# Designing a minibinder against an iron-dependent repressor domain

Our target was a bacterial protein containing the metal binding and dimerisation domain of an iron-dependent repressor. The site was mostly helical, with aromatic and aliphatic patches among polar residues.

Target sequence: MKKDLHSFSDVWKSFDSQPLTHSMAHYLLAISELRHERGYARITDVAKRLGITKGAASIALKAMREKKFIKEDENRMLFLTQRGIRAAKNISGSRAALLKFIHEVLGIEENIALEDACKIEHLISRTTTDMLVRFTRFIVNNPLGSELISKFKCSRKSYSS

We started from a 63-residue, two-helix binder: SRRDRYLFLKGHIIDMRVKLEMFEIFLRLAGDREDKRELRRKIRELRRDIRVFERDFERLLAQ

Backbone model:
Amino acid sequence: MKKDLHSFSDVWKSFDSQPLTHSMAHYLLAISELRHERGYARITDVAKRLGITKGAASIALKAMREKKFIKEDENRMLFLTQRGIRAAKNISGSRAALLKFIHEVLGIEENIALEDACKIEHLISRTTTDMLVRFTRFIVNNPLGSELISKFKCSRKSYSS
Amino acid sequence: SRRDRYLFLKGHIIDMRVKLEMFEIFLRLAGDREDKRELRRKIRELRRDIRVFERDFERLLAQ
């Protein structure tokens, strides 16, 4: 009997179902903060808190409702699910650390580094991301690491001569 | 702050455009008719959504 392979359908659907992005975490935190402060959170309150239009907030919140990070009651008030609460607590500084690594360690221009950090965060495993965060903290905060980074940057300039 | 909103909106638009690029690649690679139909629908929706966020970003820059 032939062994079934992972279908292409499994691949793209797995990508579509990927866990919370860094950008989406801001919406969960906004809901949590509003509910703590006022006892309720509406779409317009979230939009105002984040400095975006209701239309933009509605788009993002619909996606998160479909992924079960939030619920909406009959009065259109927003609540975090248990999945949403865990997701909000588990957001790491992975984008910030990736940006720091690409910009400060590799010497890439900040705007390019931000775009690449956003791309990498979406496409690599959490295991790899966690180790990149650890490595970046280790090498940036270590005097030997800082010296090595400096020597690396100097060798890049030298190769052009 | 204004810088925080700038980074948030720019980062969000980048997140959406990365997802769009991946769906476009998946559409080119898809052989199954049902997969193609679903991917085309998601691409259309995502392009619409990106334009909404881009307009918000333009408004922020005009301030």

Every effect on binding, like every structure, was computed rather than measured. Each trial placed substitutions in the parent sequence, the best binder design so far, and was compared with it.

## Trial 1

Honestly, the p.Arg3His and p.Asp35Gln mutant looked like a wash in the predictions. His3 hydrogen-bonded to target Glu110, which arginine had only grazed. Gln35 still touched target Ser9 but lost aspartate's hydrogen bonds to it and to target Trp12. The parent sequence stayed.

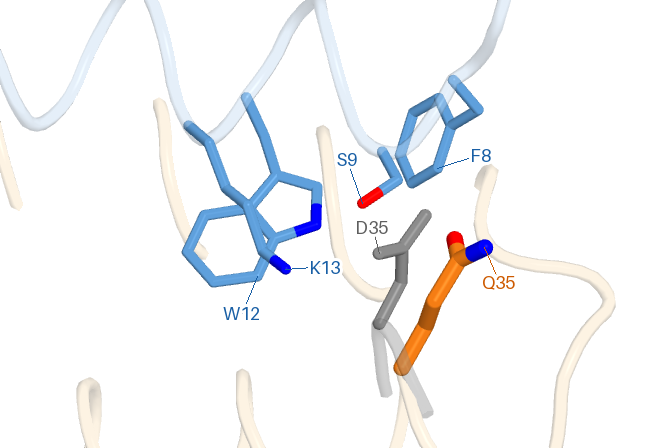
Binder p.Asp35Gln near target Ser9 and Trp12, with the old side chain gray, the new one orange and target residues blue. Throughout, dashed lines are the polar contacts of just the one model drawn; a bond that most other predictions lack is treated as absent in the text.

## Trial 2

In the presence of p.Asp15Glu and p.Lys42Ile, predicted binding appeared enhanced. On the first helix, Glu15 kept the salt bridge to target Arg95 and traded a hydrogen bond to target His122 for bonds to target Thr21 and the Ser23 backbone, plausibly through its longer reach. On the second helix, Ile42 stayed against target Trp12, although binder positions 42 and 19 both lost salt bridges to target Asp16. Both substitutions were carried forward.

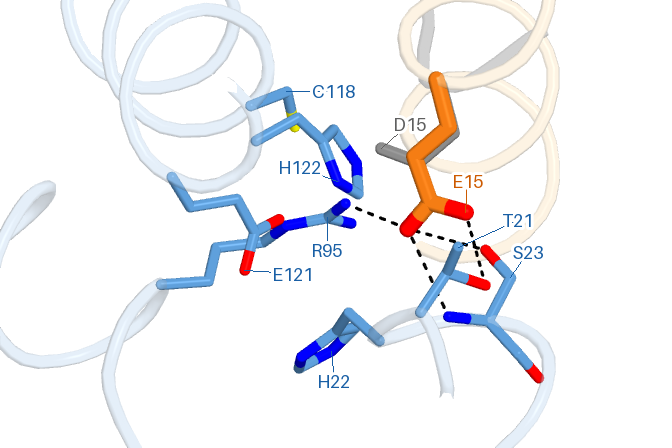
Binder p.Asp15Glu among target Thr21, Ser23, Arg95 and His122.

## Trial 3

Engineered into the parent sequence, p.Asp49Ile and p.Phe53Trp sharply loosened predicted binding. The complex could no longer be placed reliably. Both original residues had rested on target Ile59, and Phe53 also on target Ala56, where tryptophan may have been too bulky.

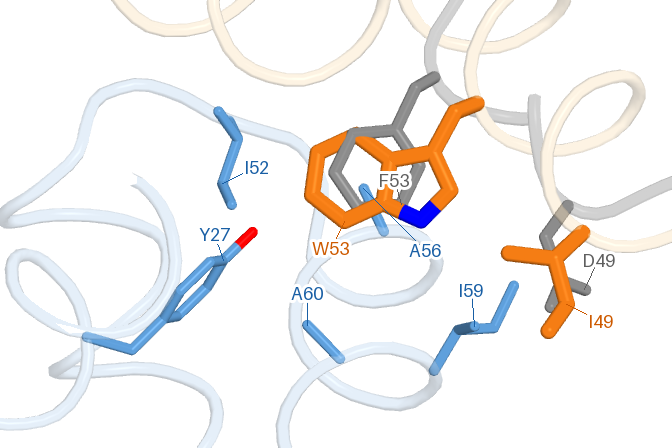
Binder p.Phe53Trp and p.Asp49Ile beside target Ala56 and Ile59.

## Trial 4

For the p.Phe8Tyr and p.Lys10Ile variant, the computed result was a large loss, with no dependable binding geometry. Binder Phe8 had nestled among target Ser23, His26, Tyr27, Leu50 and Ile52, while Lys10 had touched target Leu114. That partly nonpolar pocket may accommodate a hydroxyl poorly.

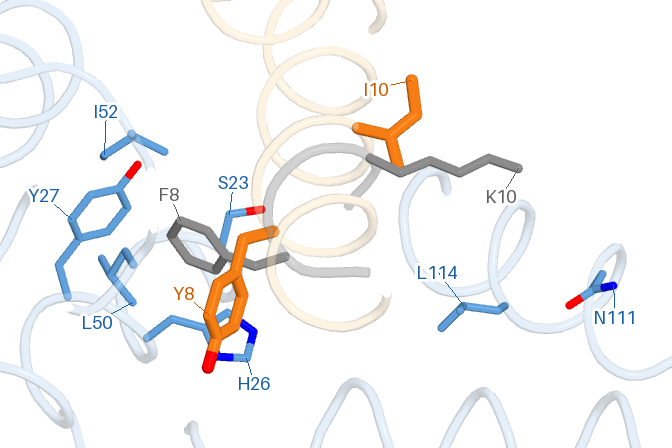
Binder p.Phe8Tyr and p.Lys10Ile near target Tyr27, Leu50, Ile52 and Leu114.

## Trial 5

The p.Phe23Tyr and p.Asp49Asn mutant looked level with the parent sequence in the predictions. Tyr23 stayed against target Phe15 and added a hydrogen bond to target Asp16, while Asn49 still met target Ile59. Neither substitution was kept.

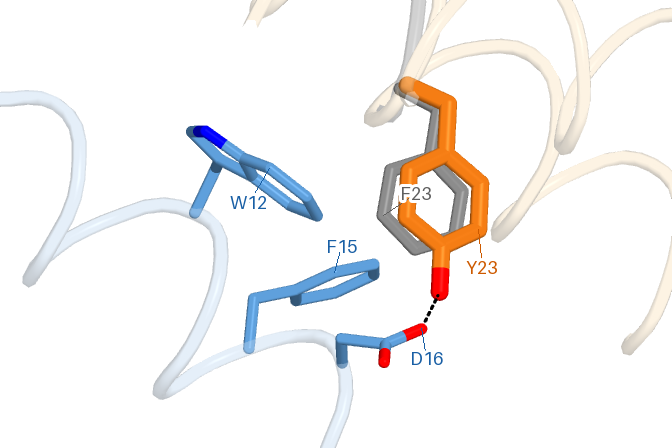
Binder p.Phe23Tyr beside target Phe15 and Asp16.

## Trial 6

With p.His12Met and p.Phe26Ile, predicted binding appeared greatly diminished, and the binder's position became uncertain. His12 had hydrogen-bonded to target Tyr27, and Phe26 had lain against target Phe8, Trp12 and Phe15. Losing either the polar bond or the aromatic ring could have been responsible.

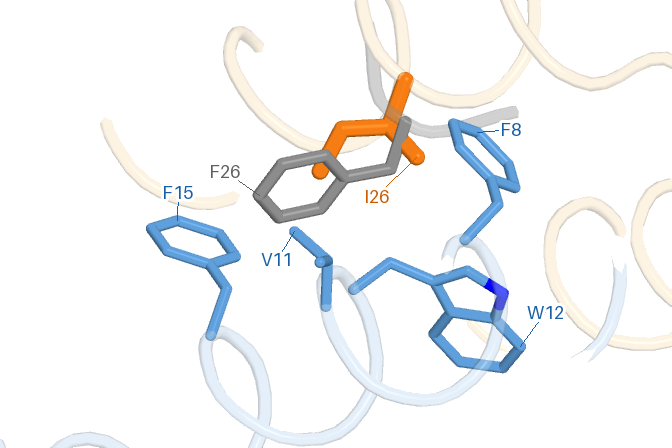
Binder p.Phe26Ile at target Phe8, Trp12 and Phe15.

## Trial 7

Introducing p.Leu9Pro and p.Met22Arg loosened modelled binding considerably. Pro9 still touched target Ile52 and Arg22 still touched target Phe15, but several contacts elsewhere disappeared. Proline may have distorted the first helix, or arginine's charge may have suited the aromatic surface poorly.

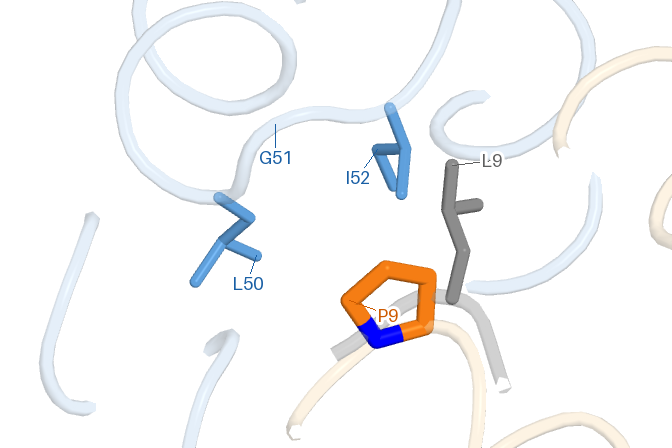
Binder p.Leu9Pro beside target Leu50, Gly51 and Ile52.

## Trial 8

For p.Glu15Asp with p.Met22Phe, the prediction was a loss relative to the parent sequence. The shorter Asp15 kept its links to target Arg95 and the Ser23 side chain, but not to target Thr21 or the Ser23 backbone. Phe22 met target Phe15 as methionine had. This again suggested that reach mattered at binder position 15.

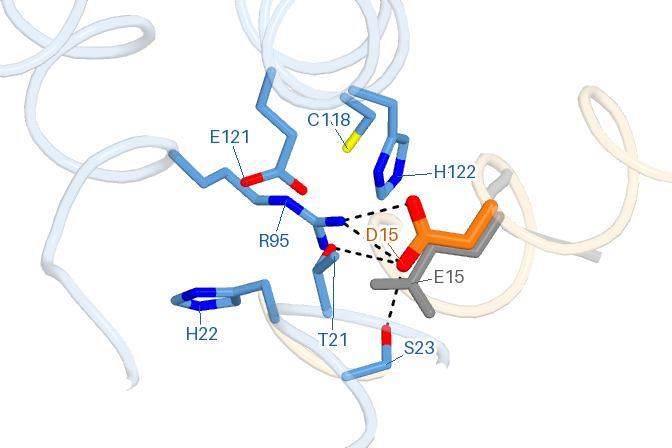
Binder p.Glu15Asp among target Thr21, Ser23 and Arg95.

## Trial 9

Honestly, the p.Glu15Asn and p.Leu39Val mutant looked like a big step backward in the predictions. Neutral Asn15 hydrogen-bonded to target Arg95, Glu121 and the Cys118 backbone, but lost the salt bridge and the bonds to target Ser23. The smaller Val39 still reached target Trp12. The new bonds apparently did not compensate.

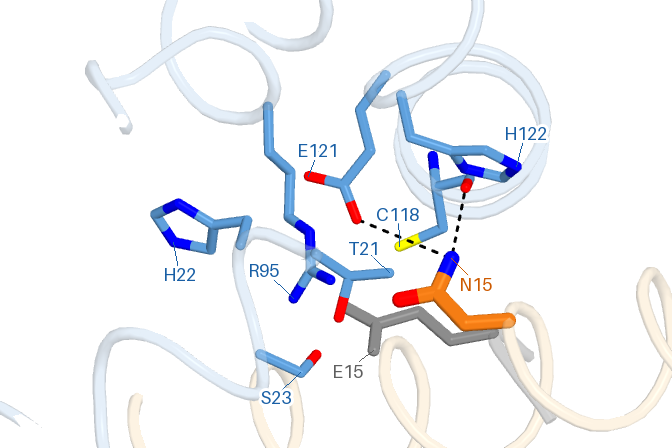
Binder p.Glu15Asn near target Ser23, Arg95, Cys118 and Glu121.

## Trial 10

In the presence of p.Arg5Met and p.Phe53Met, predicted binding fell steeply, leaving no trustworthy arrangement. Arg5 had lain against target Gly51, and Phe53 against target Ala56 and Ile59. Methionine, like tryptophan, may have failed to match phenylalanine's fit there.

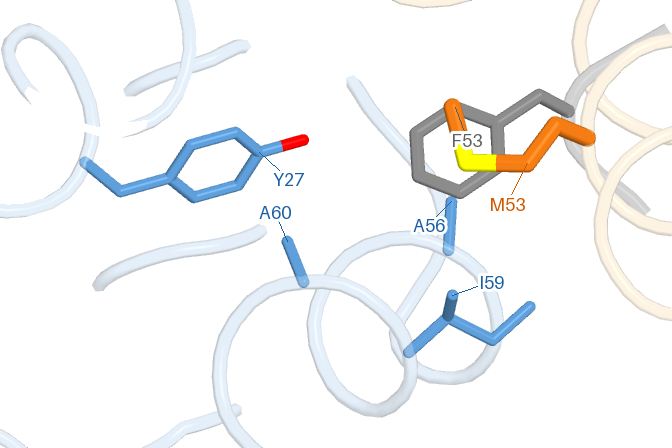
Binder p.Phe53Met beside target Ala56 and Ile59.

## Trial 11

Engineered into the parent sequence, p.Lys19Leu and p.Phe23Pro preserved predicted binding. Both positions shifted their contacts from target Phe15 to Trp12, and leucine removed a positive charge near target Lys67. That relief might have offset a proline within the helix, though the contacts did not settle it. The parent sequence stayed.

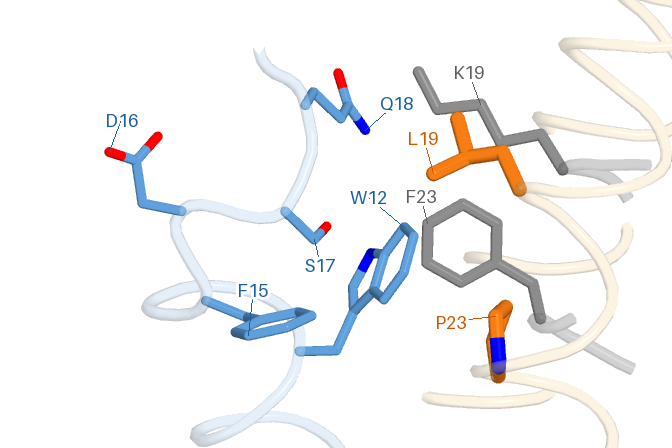
Binder p.Phe23Pro and p.Lys19Leu near target Trp12, Phe15 and Asp16.

## Trial 12

For the p.Gly11Leu and p.Glu15Ala variant, the computed result was a loss. Where glycine had made little contact, Leu11 leaned on target Arg95, Leu114, Glu115 and Cys118. Ala15 touched only target His122. The extra packing seemingly could not replace glutamate's polar network.

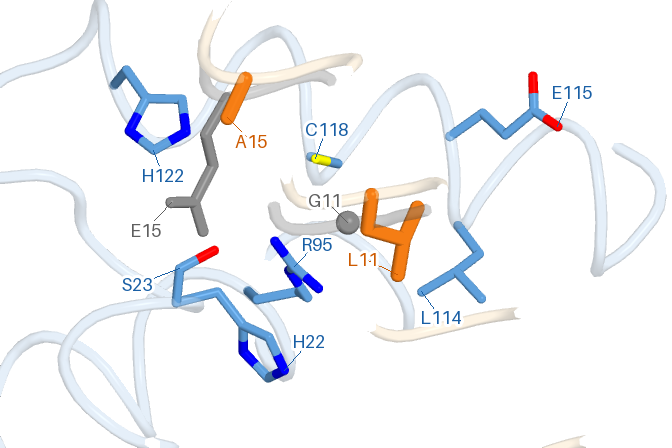
Binder p.Glu15Ala and p.Gly11Leu among target Arg95, Leu114, Cys118 and His122.

## Trial 13

The p.Arg5Leu and p.Leu39Tyr mutant looked like a major step backward in the predictions. Leu5 kept the contact with target Gly51, but Tyr39 met target Ser9 instead of Trp12, and binder Lys19 and Met22 left target Phe15. The larger ring may have shifted the binder across this patch.

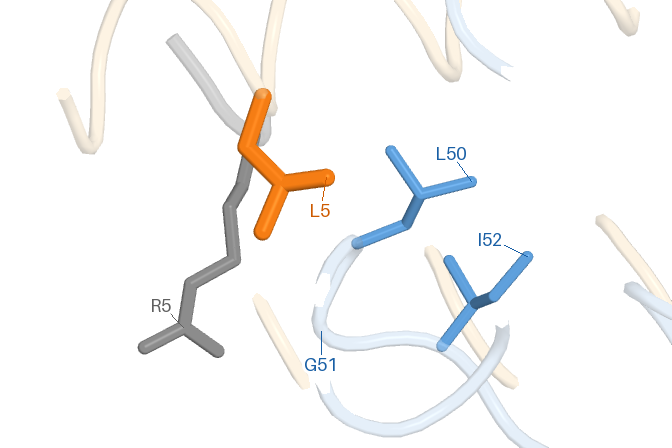
Binder p.Arg5Leu beside target Leu50, Gly51 and Ile52.

## Trial 14

With p.Glu15Met and p.Leu39Met, modelled binding appeared much diminished. Met15 touched target Thr21, Met24 and His122 but made no hydrogen bond or salt bridge. Met39 reached target Phe8 as well as Trp12, while binder Ile42 lost that tryptophan. Length without a carboxylate seemed insufficient at position 15.

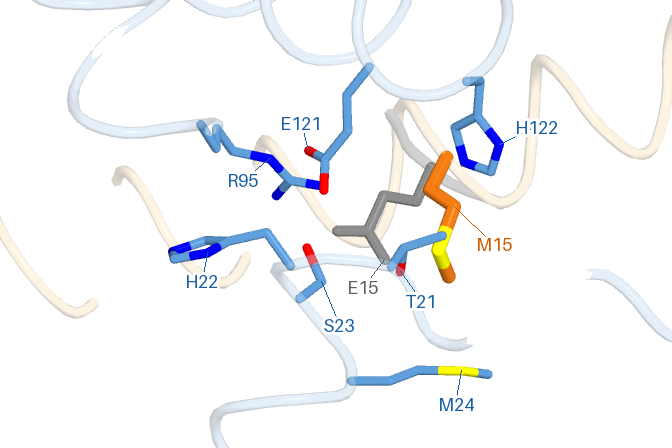
Binder p.Glu15Met among target Thr21, Met24 and His122.

## Trial 15

Introducing p.Glu15Thr and p.Phe53Met loosened predicted binding severely, and no reliable complex emerged. Threonine lacked the charge that had paired with target Arg95, and methionine lacked the ring that had covered target Ala56 and Ile59. Either could have accounted for the result.

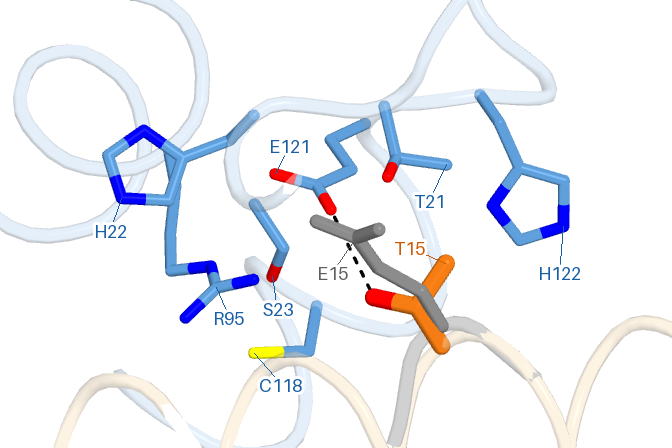
Binder p.Glu15Thr near target Thr21, Ser23 and Arg95.

## Trial 16

For p.Phe8Tyr with p.Phe26Tyr, the prediction was a large loss. Binder Tyr8 hydrogen-bonded to target Tyr27 but lost target Leu50 and Ile52, perhaps because its hydroxyl drew it off the nonpolar wall. Tyr26 kept its aromatic neighbours and added target Val11, so its contacts offered no clear explanation.

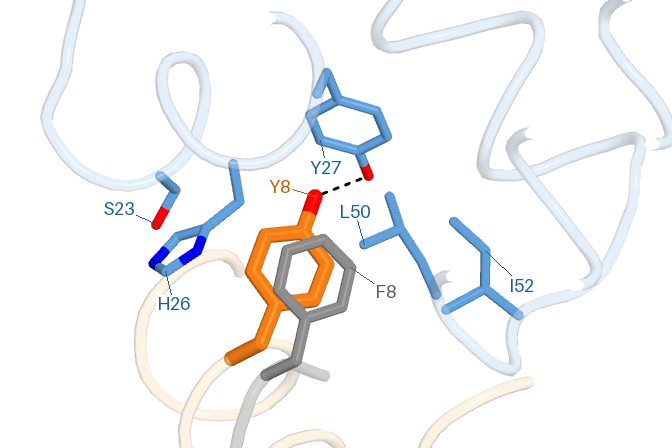
Binder p.Phe8Tyr among target His26, Tyr27, Leu50 and Ile52.

## Trial 17

Honestly, the p.Ile14Ala and p.Asp35Asn mutant looked like a wash in the predictions. Ala14 gave up isoleucine's contacts with target Glu115 and Cys118, and Asn35 kept only the hydrogen bond to target Trp12. The lost contacts seemed dispensable, but the parent sequence stayed.

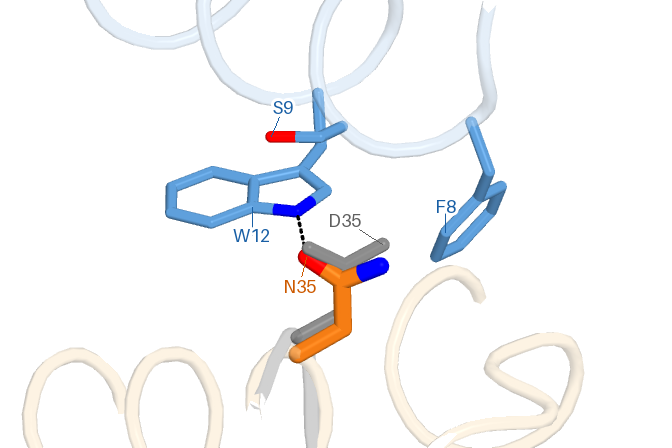
Binder p.Asp35Asn near target Ser9 and Trp12, with the old binder laid onto the new pose.

## Trial 18

In the presence of p.Ile14Arg and p.His23 replacing phenylalanine (p.Phe23His), predicted binding appeared greatly enhanced. Arg14 left target Glu115 and only brushed target Cys118. His23 stayed against target Phe15 and Asp16 and hydrogen-bonded to the aspartate. Binder Glu15 exchanged its bond to target Thr21 for one to the target His22 backbone, and gained contact with target Leu20.

Tyrosine had also bonded to target Asp16 without a gain, so that bond alone probably did not explain the result, and neither substitution could take sole credit. Both were kept.

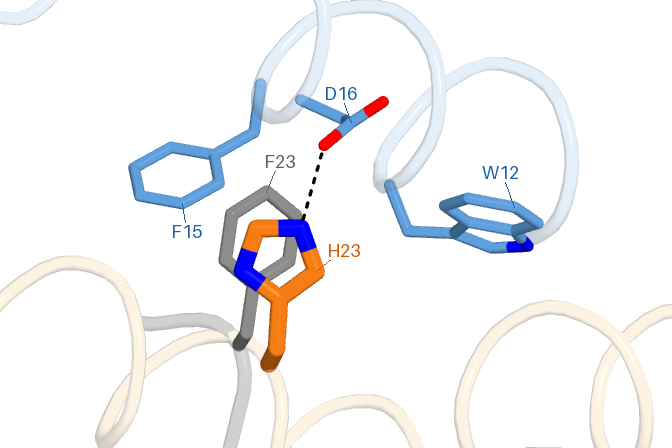
Binder p.Phe23His beside target Trp12, Phe15 and Asp16.

## What this target wants

The best design carried p.Ile14Arg, p.Asp15Glu, p.Phe23His and p.Lys42Ile. Its interface was confidently modelled, and its predicted binding far exceeded that of the starting design.

Final sequence: SRRDRYLFLKGHIREMRVKLEMHEIFLRLAGDREDKRELRRIIRELRRDIRVFERDFERLLAQ

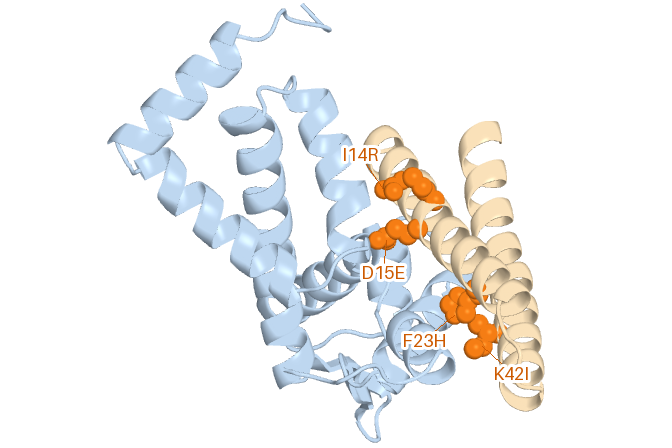
The final complex, with the target pale blue, the binder pale orange and side chains that differ from the start as orange spheres.

Substitutions always came in pairs, so these preferences are inferences. The predictions favored phenylalanine at three binder positions: 8, against target His26, Tyr27, Leu50 and Ile52; 26, against target Phe8, Trp12 and Phe15; and 53, against target Ala56 and Ile59. They also favored nonpolar Leu39 and Ile42 on target Trp12, and Met22 on target Phe15.

Among polar residues, they favored a long acid at binder position 15, where glutamate finally bonded to target Ser23, His122 and the His22 backbone. Binder His12 bonded to target Ser23 and Tyr27, and Asp56 to target Thr53. Binder positions 14, 23 and 35 tolerated variety, with Arg14 and His23 together predicted best.

The predictions argued against replacing those three phenylalanines, even with other aromatics, and against shortening or neutralising binder Glu15. Designs that altered binder Arg5, Met22 or Leu39, or put proline at position 9, also fared worse, though their partner substitutions may have been responsible.